Designing a minibinder against a bacterial YbjN domain-containing protein

Target sequence: MSDMDLFDDISNPLDSVEEVLHGNEWVYDRPTDSEIIVQASSQRSHYRMTFLWQEEYGAMQFFCEMDEIIPKKRMDMAGRTLRKINERLWLGHFDLPAEARTPVFRYTCLFRGAQTSGIEHVEDIVEIAMAECERFHNVFALLATAPSLTDDIIDLVMTDHGGAA

Starting binder sequence: SLEEMKKEMEKFMEQYKERFKANYDEILEAMKKSTDDEDIEDYKEILEILEERFERFEKYFEKQFKKLEKREKRRRRR

Co-folded model of the target and the binder:
Amino acid sequence: MSDMDLFDDISNPLDSVEEVLHGNEWVYDRPTDSEIIVQASSQRSHYRMTFLWQEEYGAMQFFCEMDEIIPKKRMDMAGRTLRKINERLWLGHFDLPAEARTPVFRYTCLFRGAQTSGIEHVEDIVEIAMAECERFHNVFALLATAPSLTDDIIDLVMTDHGGAA
Amino acid sequence: SLEEMKKEMEKFMEQYKERFKANYDEILEAMKKSTDDEDIEDYKEILEILEERFERFEKYFEKQFKKLEKREKRRRRR
């Protein structure tokens, strides 16, 4: 009777995400209907990315988890640093959850009973997230393990990685 | 091809192991240089997190590698 019921809340964007990943020969895991995991590495870091479908909100959340773990005593400095990093982003933002203490790039798409063009941009989202993580890698590495660190040193490092010639 | 994907996954695993070891050793060195008991305790928690992440990655890798092997067996026929 109602073919429209197939599109109300069933239009799970992760099915389309999976088709894009599979068609482009990406390695991924889908442990549940609501979760896709993609992992990738660069020369300097490893990234664990999650596409999470929040059906009740009609939202697909994307997370890109970095390698770096911030020591407890550096969390306040990391918070100040995150504010500065996020001012420079054109898409998404970095978060620093208190429990994991790992920088995470986040981006969320809303769906209101219809697909957005976000599905066509799955590879772009991945590439953008990894590029922003690479751009600020040294900053997060300093926060994680530098034996001594000041806000001024962080500001200097961010200026150099901003691509200022 | 499936063979290229398997080679890429094996390279990916090797790269991950190398990076994990480097990160783990870096935390160990930072902990050895530390004289603050609270910092030392925090470094131990970080090492535990790294170990959990390594186990998580191994499970992910094994699952995906096994999927590729199943694809290869079906293509070859019985």

The target site spans strand residues such as Gln39, Ser41 and His46, the loops at Glu25–Asp29, Ser42–Ser45 and Asp67–Pro71, and nearby helices. The 78-residue binder lays two helices across it. Every complex here is a computed model, and every binding outcome is a prediction rather than a measurement. All mutations are in the binder. Each candidate is built from, and compared with, the incumbent, the best design so far.

1. Q: What does p.Arg19Leu/p.Leu50Ile/p.Phe57Leu/p.Gln64Met do? Arg19 hydrogen-bonds to the target backbone at Ser42 and Gln43, Leu50 meets target Ile69, Phe57 covers Gln39 and His46, and Gln64 hydrogen-bonds to Asp29. A: The set is predicted to be strongly deleterious. No reliable binding arrangement emerges. Losing polar side chains at 19 and 64 may matter, but the effects cannot be separated.

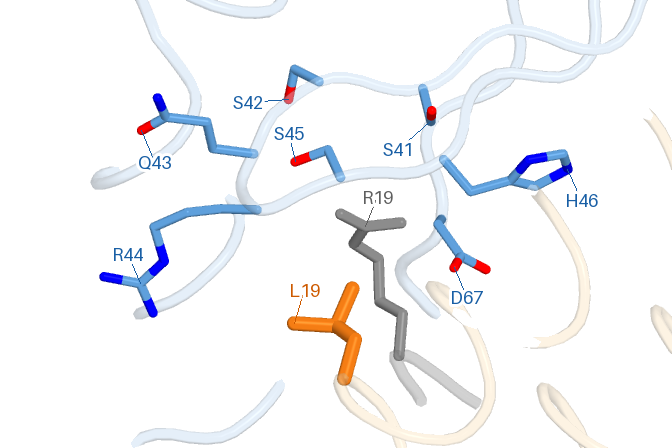
Position 19 in p.Arg19Leu beside target Ser41–His46 and Asp67, with the old side chain gray, the new one orange and the target blue. Here and below, any dashes link polar atoms that lie close in one sampled model; the text follows the consensus of the predictions, so the two can differ.

2. Q: How does p.Arg71Tyr fare, given that Arg71 hydrogen-bonds to target His22? A: It is predicted to be neutral. Tyr71 finds no lasting partner, and binder Glu26 leaves target Thr145, suggesting that these peripheral contacts contribute little.

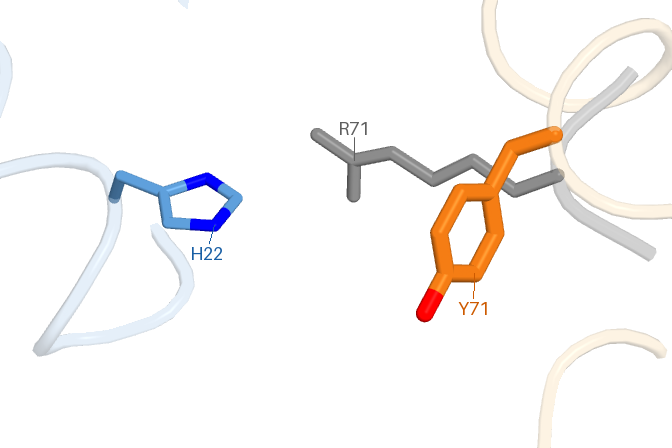
Mutation p.Arg71Tyr beside target His22.

3. Q: What follows from p.Ser1Asp, at a terminus with no persistent target contact? A: The calculation is indifferent. Asp1 lies near the like charge of target Glu25, a repulsion that an exposed chain end can probably accommodate.

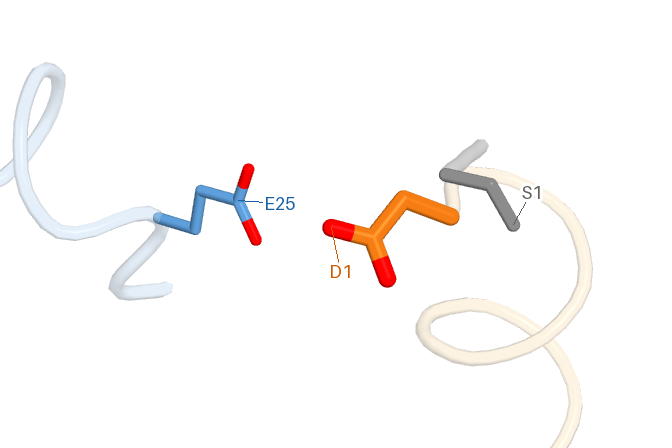
Mutation p.Ser1Asp near target Glu25.

4. Q: What about p.Met9Phe/p.Glu45Asp/p.Leu50Ile/p.Arg53Tyr? Met9 rests on target Val27, and Glu45 pairs with target Lys72 and Arg101. Leu50 and Arg53 flank target Ile69, with Arg53 also hydrogen-bonding to Thr102 and the Asp67 backbone. A: The calculation strongly disfavors the set. The binder cannot be placed with confidence. Bulky rings or a shortened acid could disturb the fit, though none is isolated.

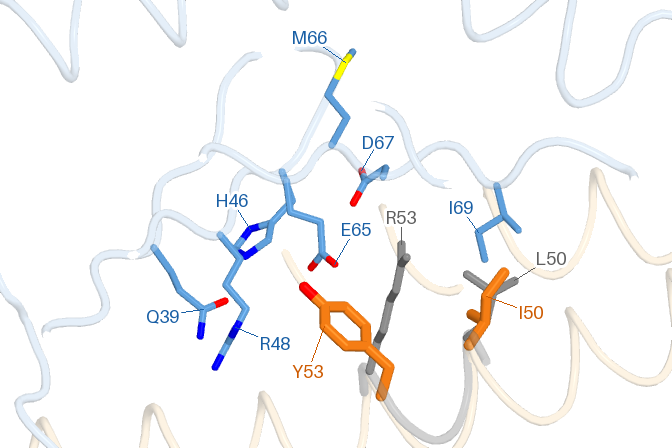
Mutations p.Arg53Tyr and p.Leu50Ile overlaid on the incumbent's pose, near target Glu65–Asp67 and Ile69.

5. Q: What is the effect of p.Tyr60His? Tyr60 lies against target Val27, Asp29, Ile37 and Gln39 and hydrogen-bonds to the Val27 backbone. A: This mutation is predicted to be deleterious. His60 touches target Tyr28, Asp29, Ile37 and Gln39 but loses Val27. The smaller ring probably cannot reach the backbone as tyrosine's hydroxyl does.

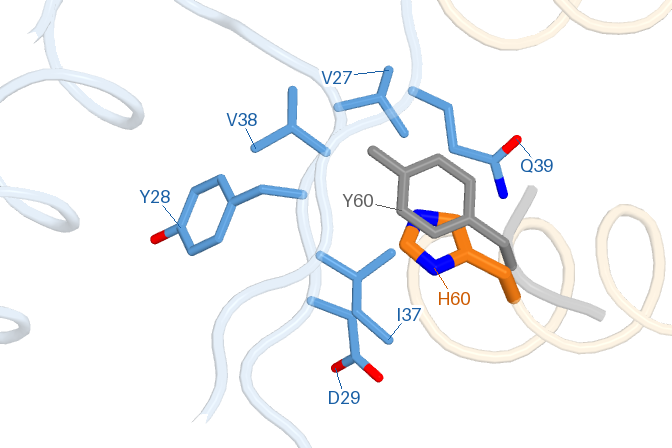
Mutation p.Tyr60His among target Val27–Asp29 and Ile37–Gln39.

6. Q: How does p.Arg19Asn compare? Arg19 bonds to the target backbone at Ser42 and Gln43 and leans on Arg44 and Ser45. A: It is predicted to be beneficial and becomes the incumbent. Asn19 hydrogen-bonds to the target backbone at Ser42 and Ser45, and binder Gln15 now engages Ser41 and Ser42, although binder Arg53 loses its Asp67 bond. A short, neutral amide plausibly lets the helix nestle into this loop without putting a positive charge beside target Arg44.

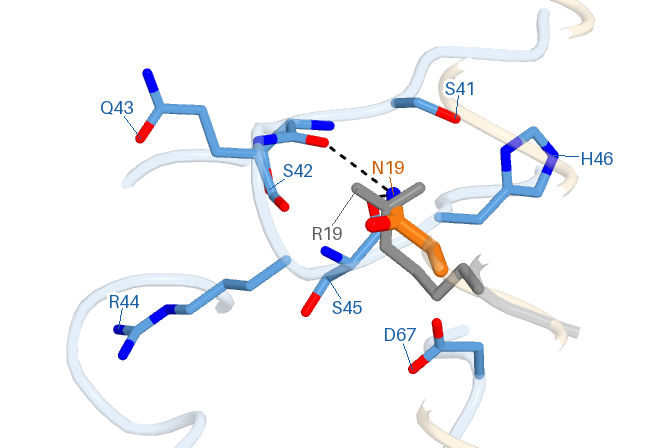
Mutation p.Arg19Asn beside target Ser41–His46 and Asp67.

7. Q: What happens with p.Gln64Leu, where Gln64 sits against target Val27 and Asp29? A: The mutation is strongly disfavored by the calculation. No dependable complex is found. Methionine here also accompanied a large drop in candidate 1, so the surface around target Asp29 seems to prefer a polar neighbor.

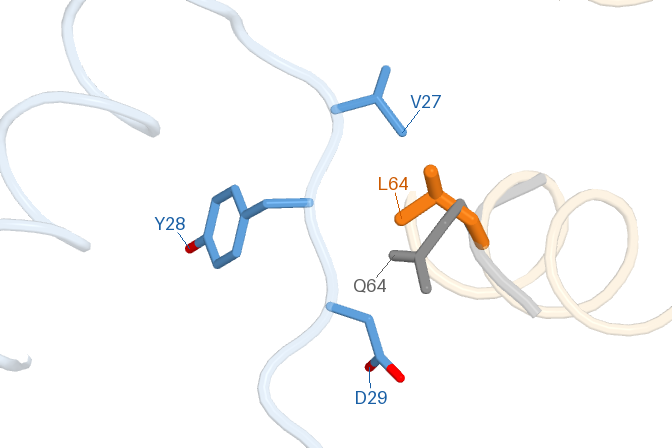
Mutation p.Gln64Leu overlaid on the incumbent's pose, beside target Val27–Asp29.

8. Q: What does p.Asn23Lys change? Asn23 hydrogen-bonds to the backbone of target Asp67. A: The predicted effect is neutral. Lys23 instead forms a salt bridge with target Glu68, while binder Tyr60 loses its packing against Val27. Gains and losses may cancel, and the incumbent stays.

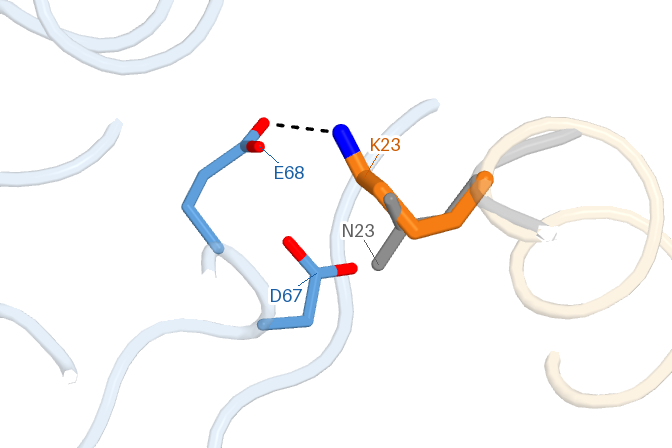
Mutation p.Asn23Lys beside target Asp67 and Glu68.

9. Q: How does p.Glu26Gly/p.Leu50Arg/p.Arg53Ser/p.Phe57Leu fare? Glu26 grazes target Thr145, Leu50 and Arg53 contact Ile69, Arg53 bonds to Thr102, and Phe57 covers Gln39 and His46. A: The combination is predicted to be deleterious. Arg50 gains a salt bridge with target Asp67 and Leu57 keeps its partners, but Ser53 falls out of contact. That loss, or a helix loosened by glycine, may outweigh the new bridge.

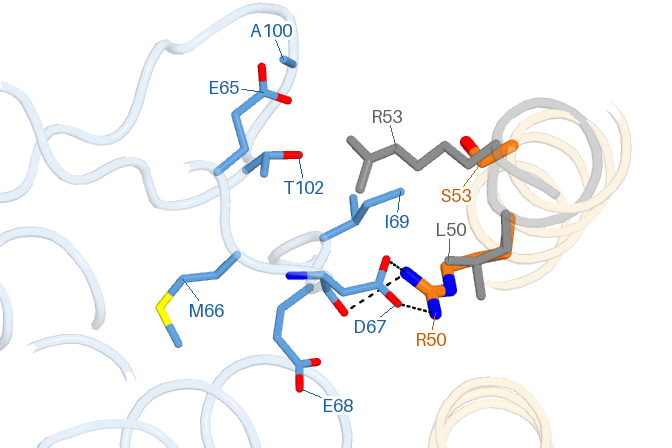
Mutations p.Leu50Arg and p.Arg53Ser near target Glu65–Ile69, Ala100 and Thr102.

10. Q: What comes of p.Ala22Arg, where Ala22 has no regular target partner? A: The calculation finds little difference. Arg22 hydrogen-bonds to the target backbone at Gln43 and Arg44, but binder Gln15 and Asn19 give up contacts with those residues. The arginine seems to compete with its neighbors for the loop.

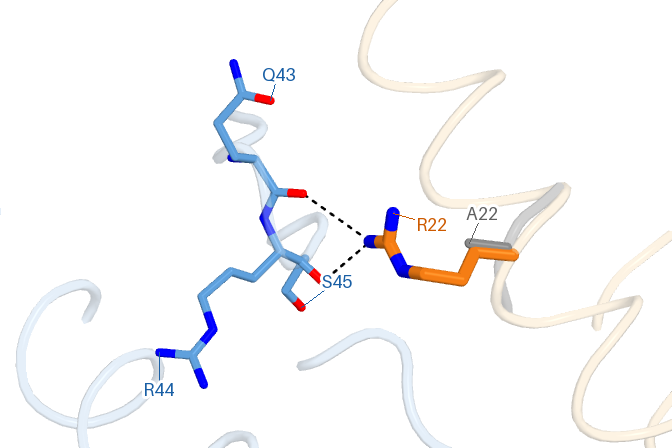
Mutation p.Ala22Arg beside target Gln43–Ser45.

11. Q: What does p.Gln15Gly/p.Ile49Leu/p.Arg53Met/p.Lys63Glu do? Gln15 engages target Ser41–Gln43, Ile49 and Arg53 touch Ile69, Arg53 bonds to Thr102, and Lys63 pairs with Asp29. A: A strongly deleterious effect is predicted. The model gives no trustworthy placement. Glu63 would face the like charge of target Asp29, and Gly15 and Met53 give up side-chain hydrogen bonding, so several causes are plausible.

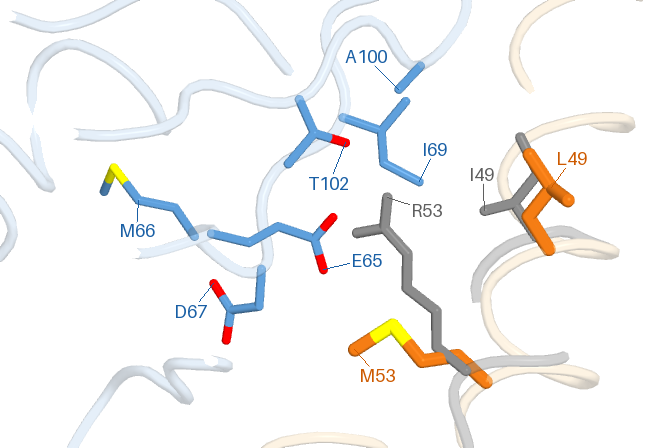
Mutations p.Arg53Met and p.Ile49Leu overlaid on the incumbent's pose, near target Asp67, Ile69 and Thr102.

12. Q: How does p.Met9Phe/p.Asp42Pro/p.Tyr43Phe/p.Phe57His compare? Met9 meets target Val27, Asp42 holds Lys72 and Arg101, Tyr43 rests on Pro71, and Phe57 covers Gln39 and His46. A: The calculation heavily disfavors it. The binding geometry becomes uncertain. Proline is one suspect, since it removes a charge and tends to disrupt helices, but it is not tested alone.

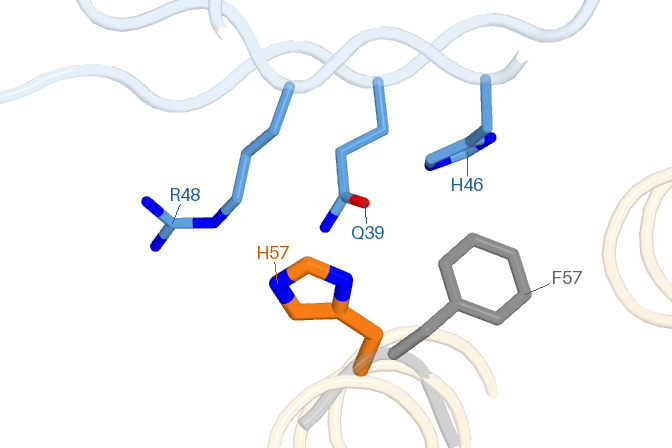
Mutation p.Phe57His overlaid on the incumbent's pose, near target Gln39, His46 and Arg48.

13. Q: What follows from p.Phe12Val/p.Gln15Leu/p.Asn23Lys/p.Leu50Lys? Phe12 covers target Gln39–Ser41 and His46, Gln15 engages Ser41–Gln43, Asn23 bonds to the Asp67 backbone, and Leu50 touches Ile69. A: The set is favored by the calculation, and this new incumbent carries all of it forward. Val12 contacts target Ala40 and Ser41, bonding to Ser41 through its own backbone, and Leu15 lies along Ser41–Gln43. Lys23 pairs with target Glu68, Lys50 pairs with Asp67, and the binder's N-terminus reaches Glu25. Closer seating and complementary charge may both help. No single mutation earns the credit, and Lys23 alone was neutral.

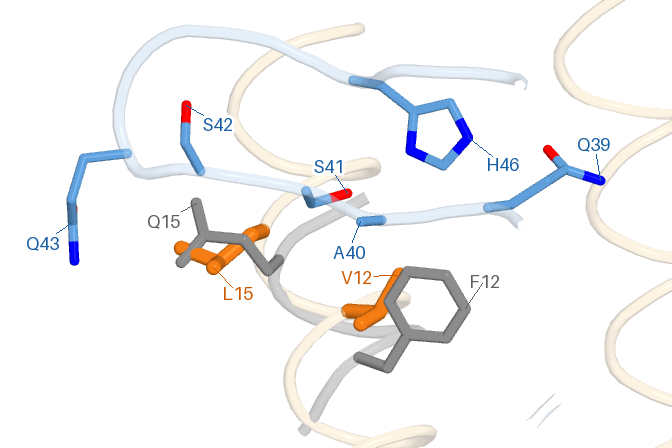
Mutations p.Phe12Val and p.Gln15Leu against target Gln39–Gln43 and His46.

14. Q: What about p.Phe57Tyr, where Phe57 lies over target Gln39 and His46? A: This one is predicted to be neutral. Tyr57 keeps the same partners, and its hydroxyl apparently adds little, so Phe57 stays.

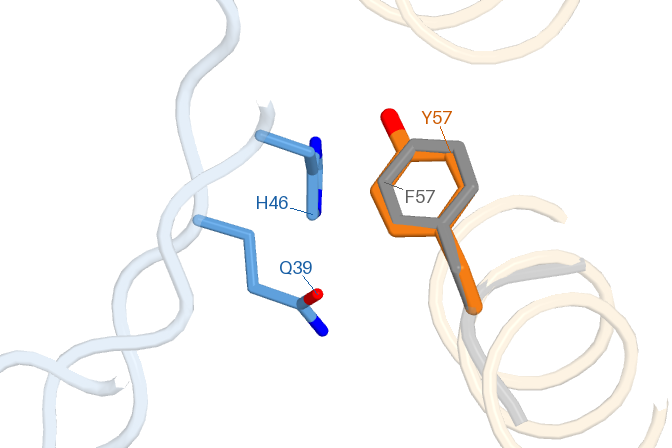
Mutation p.Phe57Tyr beside target Gln39 and His46.

15. Q: How does p.Ser1Gly/p.Leu15Phe/p.Lys50Arg/p.Arg71Met fare? Ser1 bonds through its backbone to target Glu25, Leu15 lines Ser41–Gln43, Lys50 pairs with Asp67, and Arg71 only brushes His22. A: The calculation disfavors the combination. Gly1 and Arg50 preserve their bonds, and Met71 has no stable partner. Phe15 spreads toward target His46, while binder Val12 and Asn19 lose hydrogen bonds to Ser41 and Ser42, respectively. The ring may crowd the loop, though the other mutations could contribute.

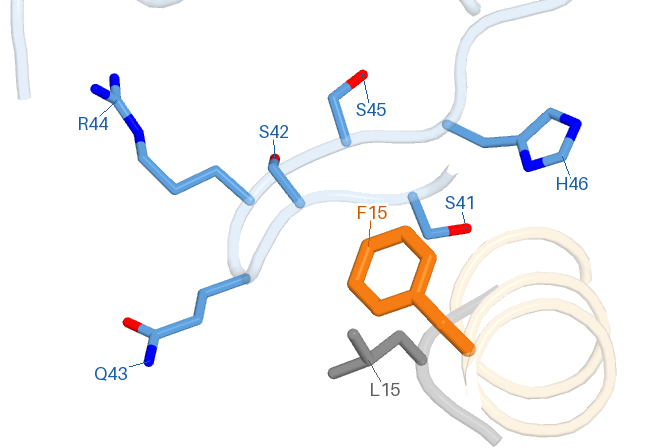
Mutation p.Leu15Phe against target Ser41–His46.

16. Q: What does p.Met9Leu/p.Val12Met/p.Ile46Gly/p.Arg56Asp change? Met9 touches target Val27, Val12 meets Ala40 and Ser41, Ile46 rests on Ile69 and Pro71, and Arg56 pairs with Glu65 close to Arg48. A: The predicted result is neutral, leaving the incumbent in place. Leu9 keeps target Val27, Met12 extends to Gln39 and His46, and Asp56 pairs with Arg48 and bonds to Gln39. Gly46 scarcely reaches target Ile69, so lost packing may offset the gains.

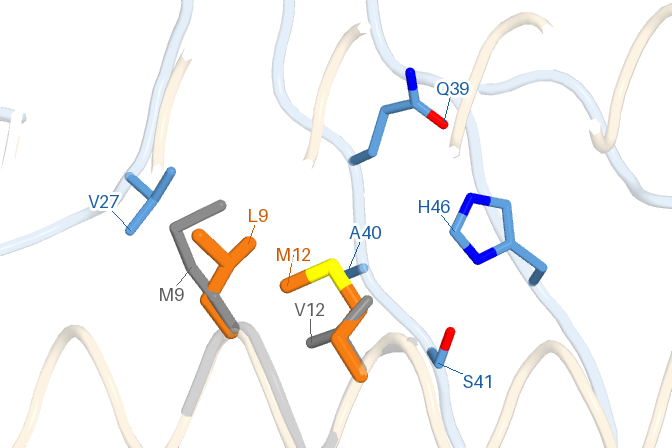
Mutations p.Val12Met and p.Met9Leu near target Val27, Gln39–Ser41 and His46.

17. Q: What is the effect of p.Tyr16Val, where Tyr16 leans on target His46? A: It is predicted to be deleterious. Val16 still touches His46, but the binder's N-terminus leaves target Glu25. The local contacts do not explain this; a smaller, β-branched side chain may shift the first helix.

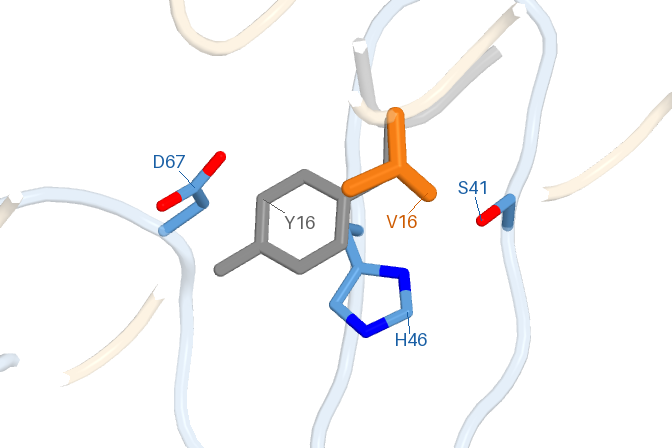
Mutation p.Tyr16Val near target Ser41, His46 and Asp67.

The best design overall is candidate 13, which carries p.Phe12Val/p.Gln15Leu/p.Arg19Asn/p.Asn23Lys/p.Leu50Lys. The calculation strongly favors it over the start and models its interface with confidence.

Final binder sequence: SLEEMKKEMEKVMELYKENFKAKYDEILEAMKKSTDDEDIEDYKEILEIKEERFERFEKYFEKQFKKLEKREKRRRRR

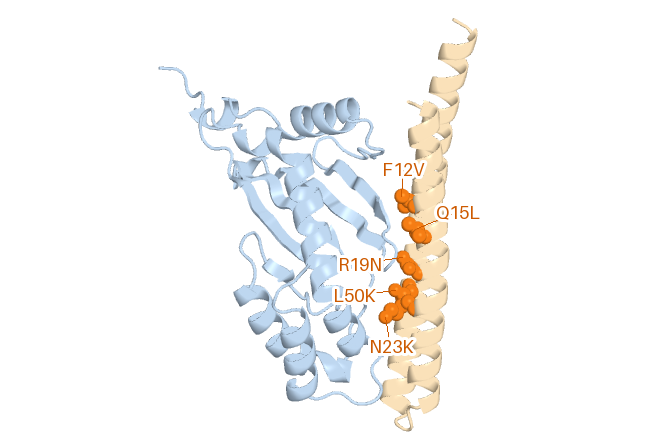
The whole final complex, with the target pale blue, the binder pale orange and side chains that differ from the start as orange spheres.

What does this target want from a binder? On the first helix, the predictions favor a short polar amide at 19 for the backbone of target Ser42 and Ser45, and tyrosine over valine at 16, beside His46. Aliphatic side chains at 12 and 15 fit along target Ala40–Gln43, and lysines at 23 and 50 complement Glu68 and Asp67, although these are favored only as a group.

On the second helix, the predictions favor keeping Tyr60 and Gln64 against target Val27–Asp29, with Lys63 supplying an opposite charge for Asp29. Phenylalanine or tyrosine suits position 57, over target Gln39 and His46. Binder Ile46, Ile49 and Arg53 surround target Ile69, and Asp39 and Asp42 meet the basic patch of Lys72, Lys73 and Arg101, though none is tested singly.

The clearest changes to avoid are leucine at 64, histidine at 60 and valine at 16. Replacing Arg53, or introducing Phe9, Phe15, Pro42, Ile50 or Glu63, is disfavored in combinations where the cause remains uncertain. The single mutations tried at 1, 22 and 71 make little predicted difference.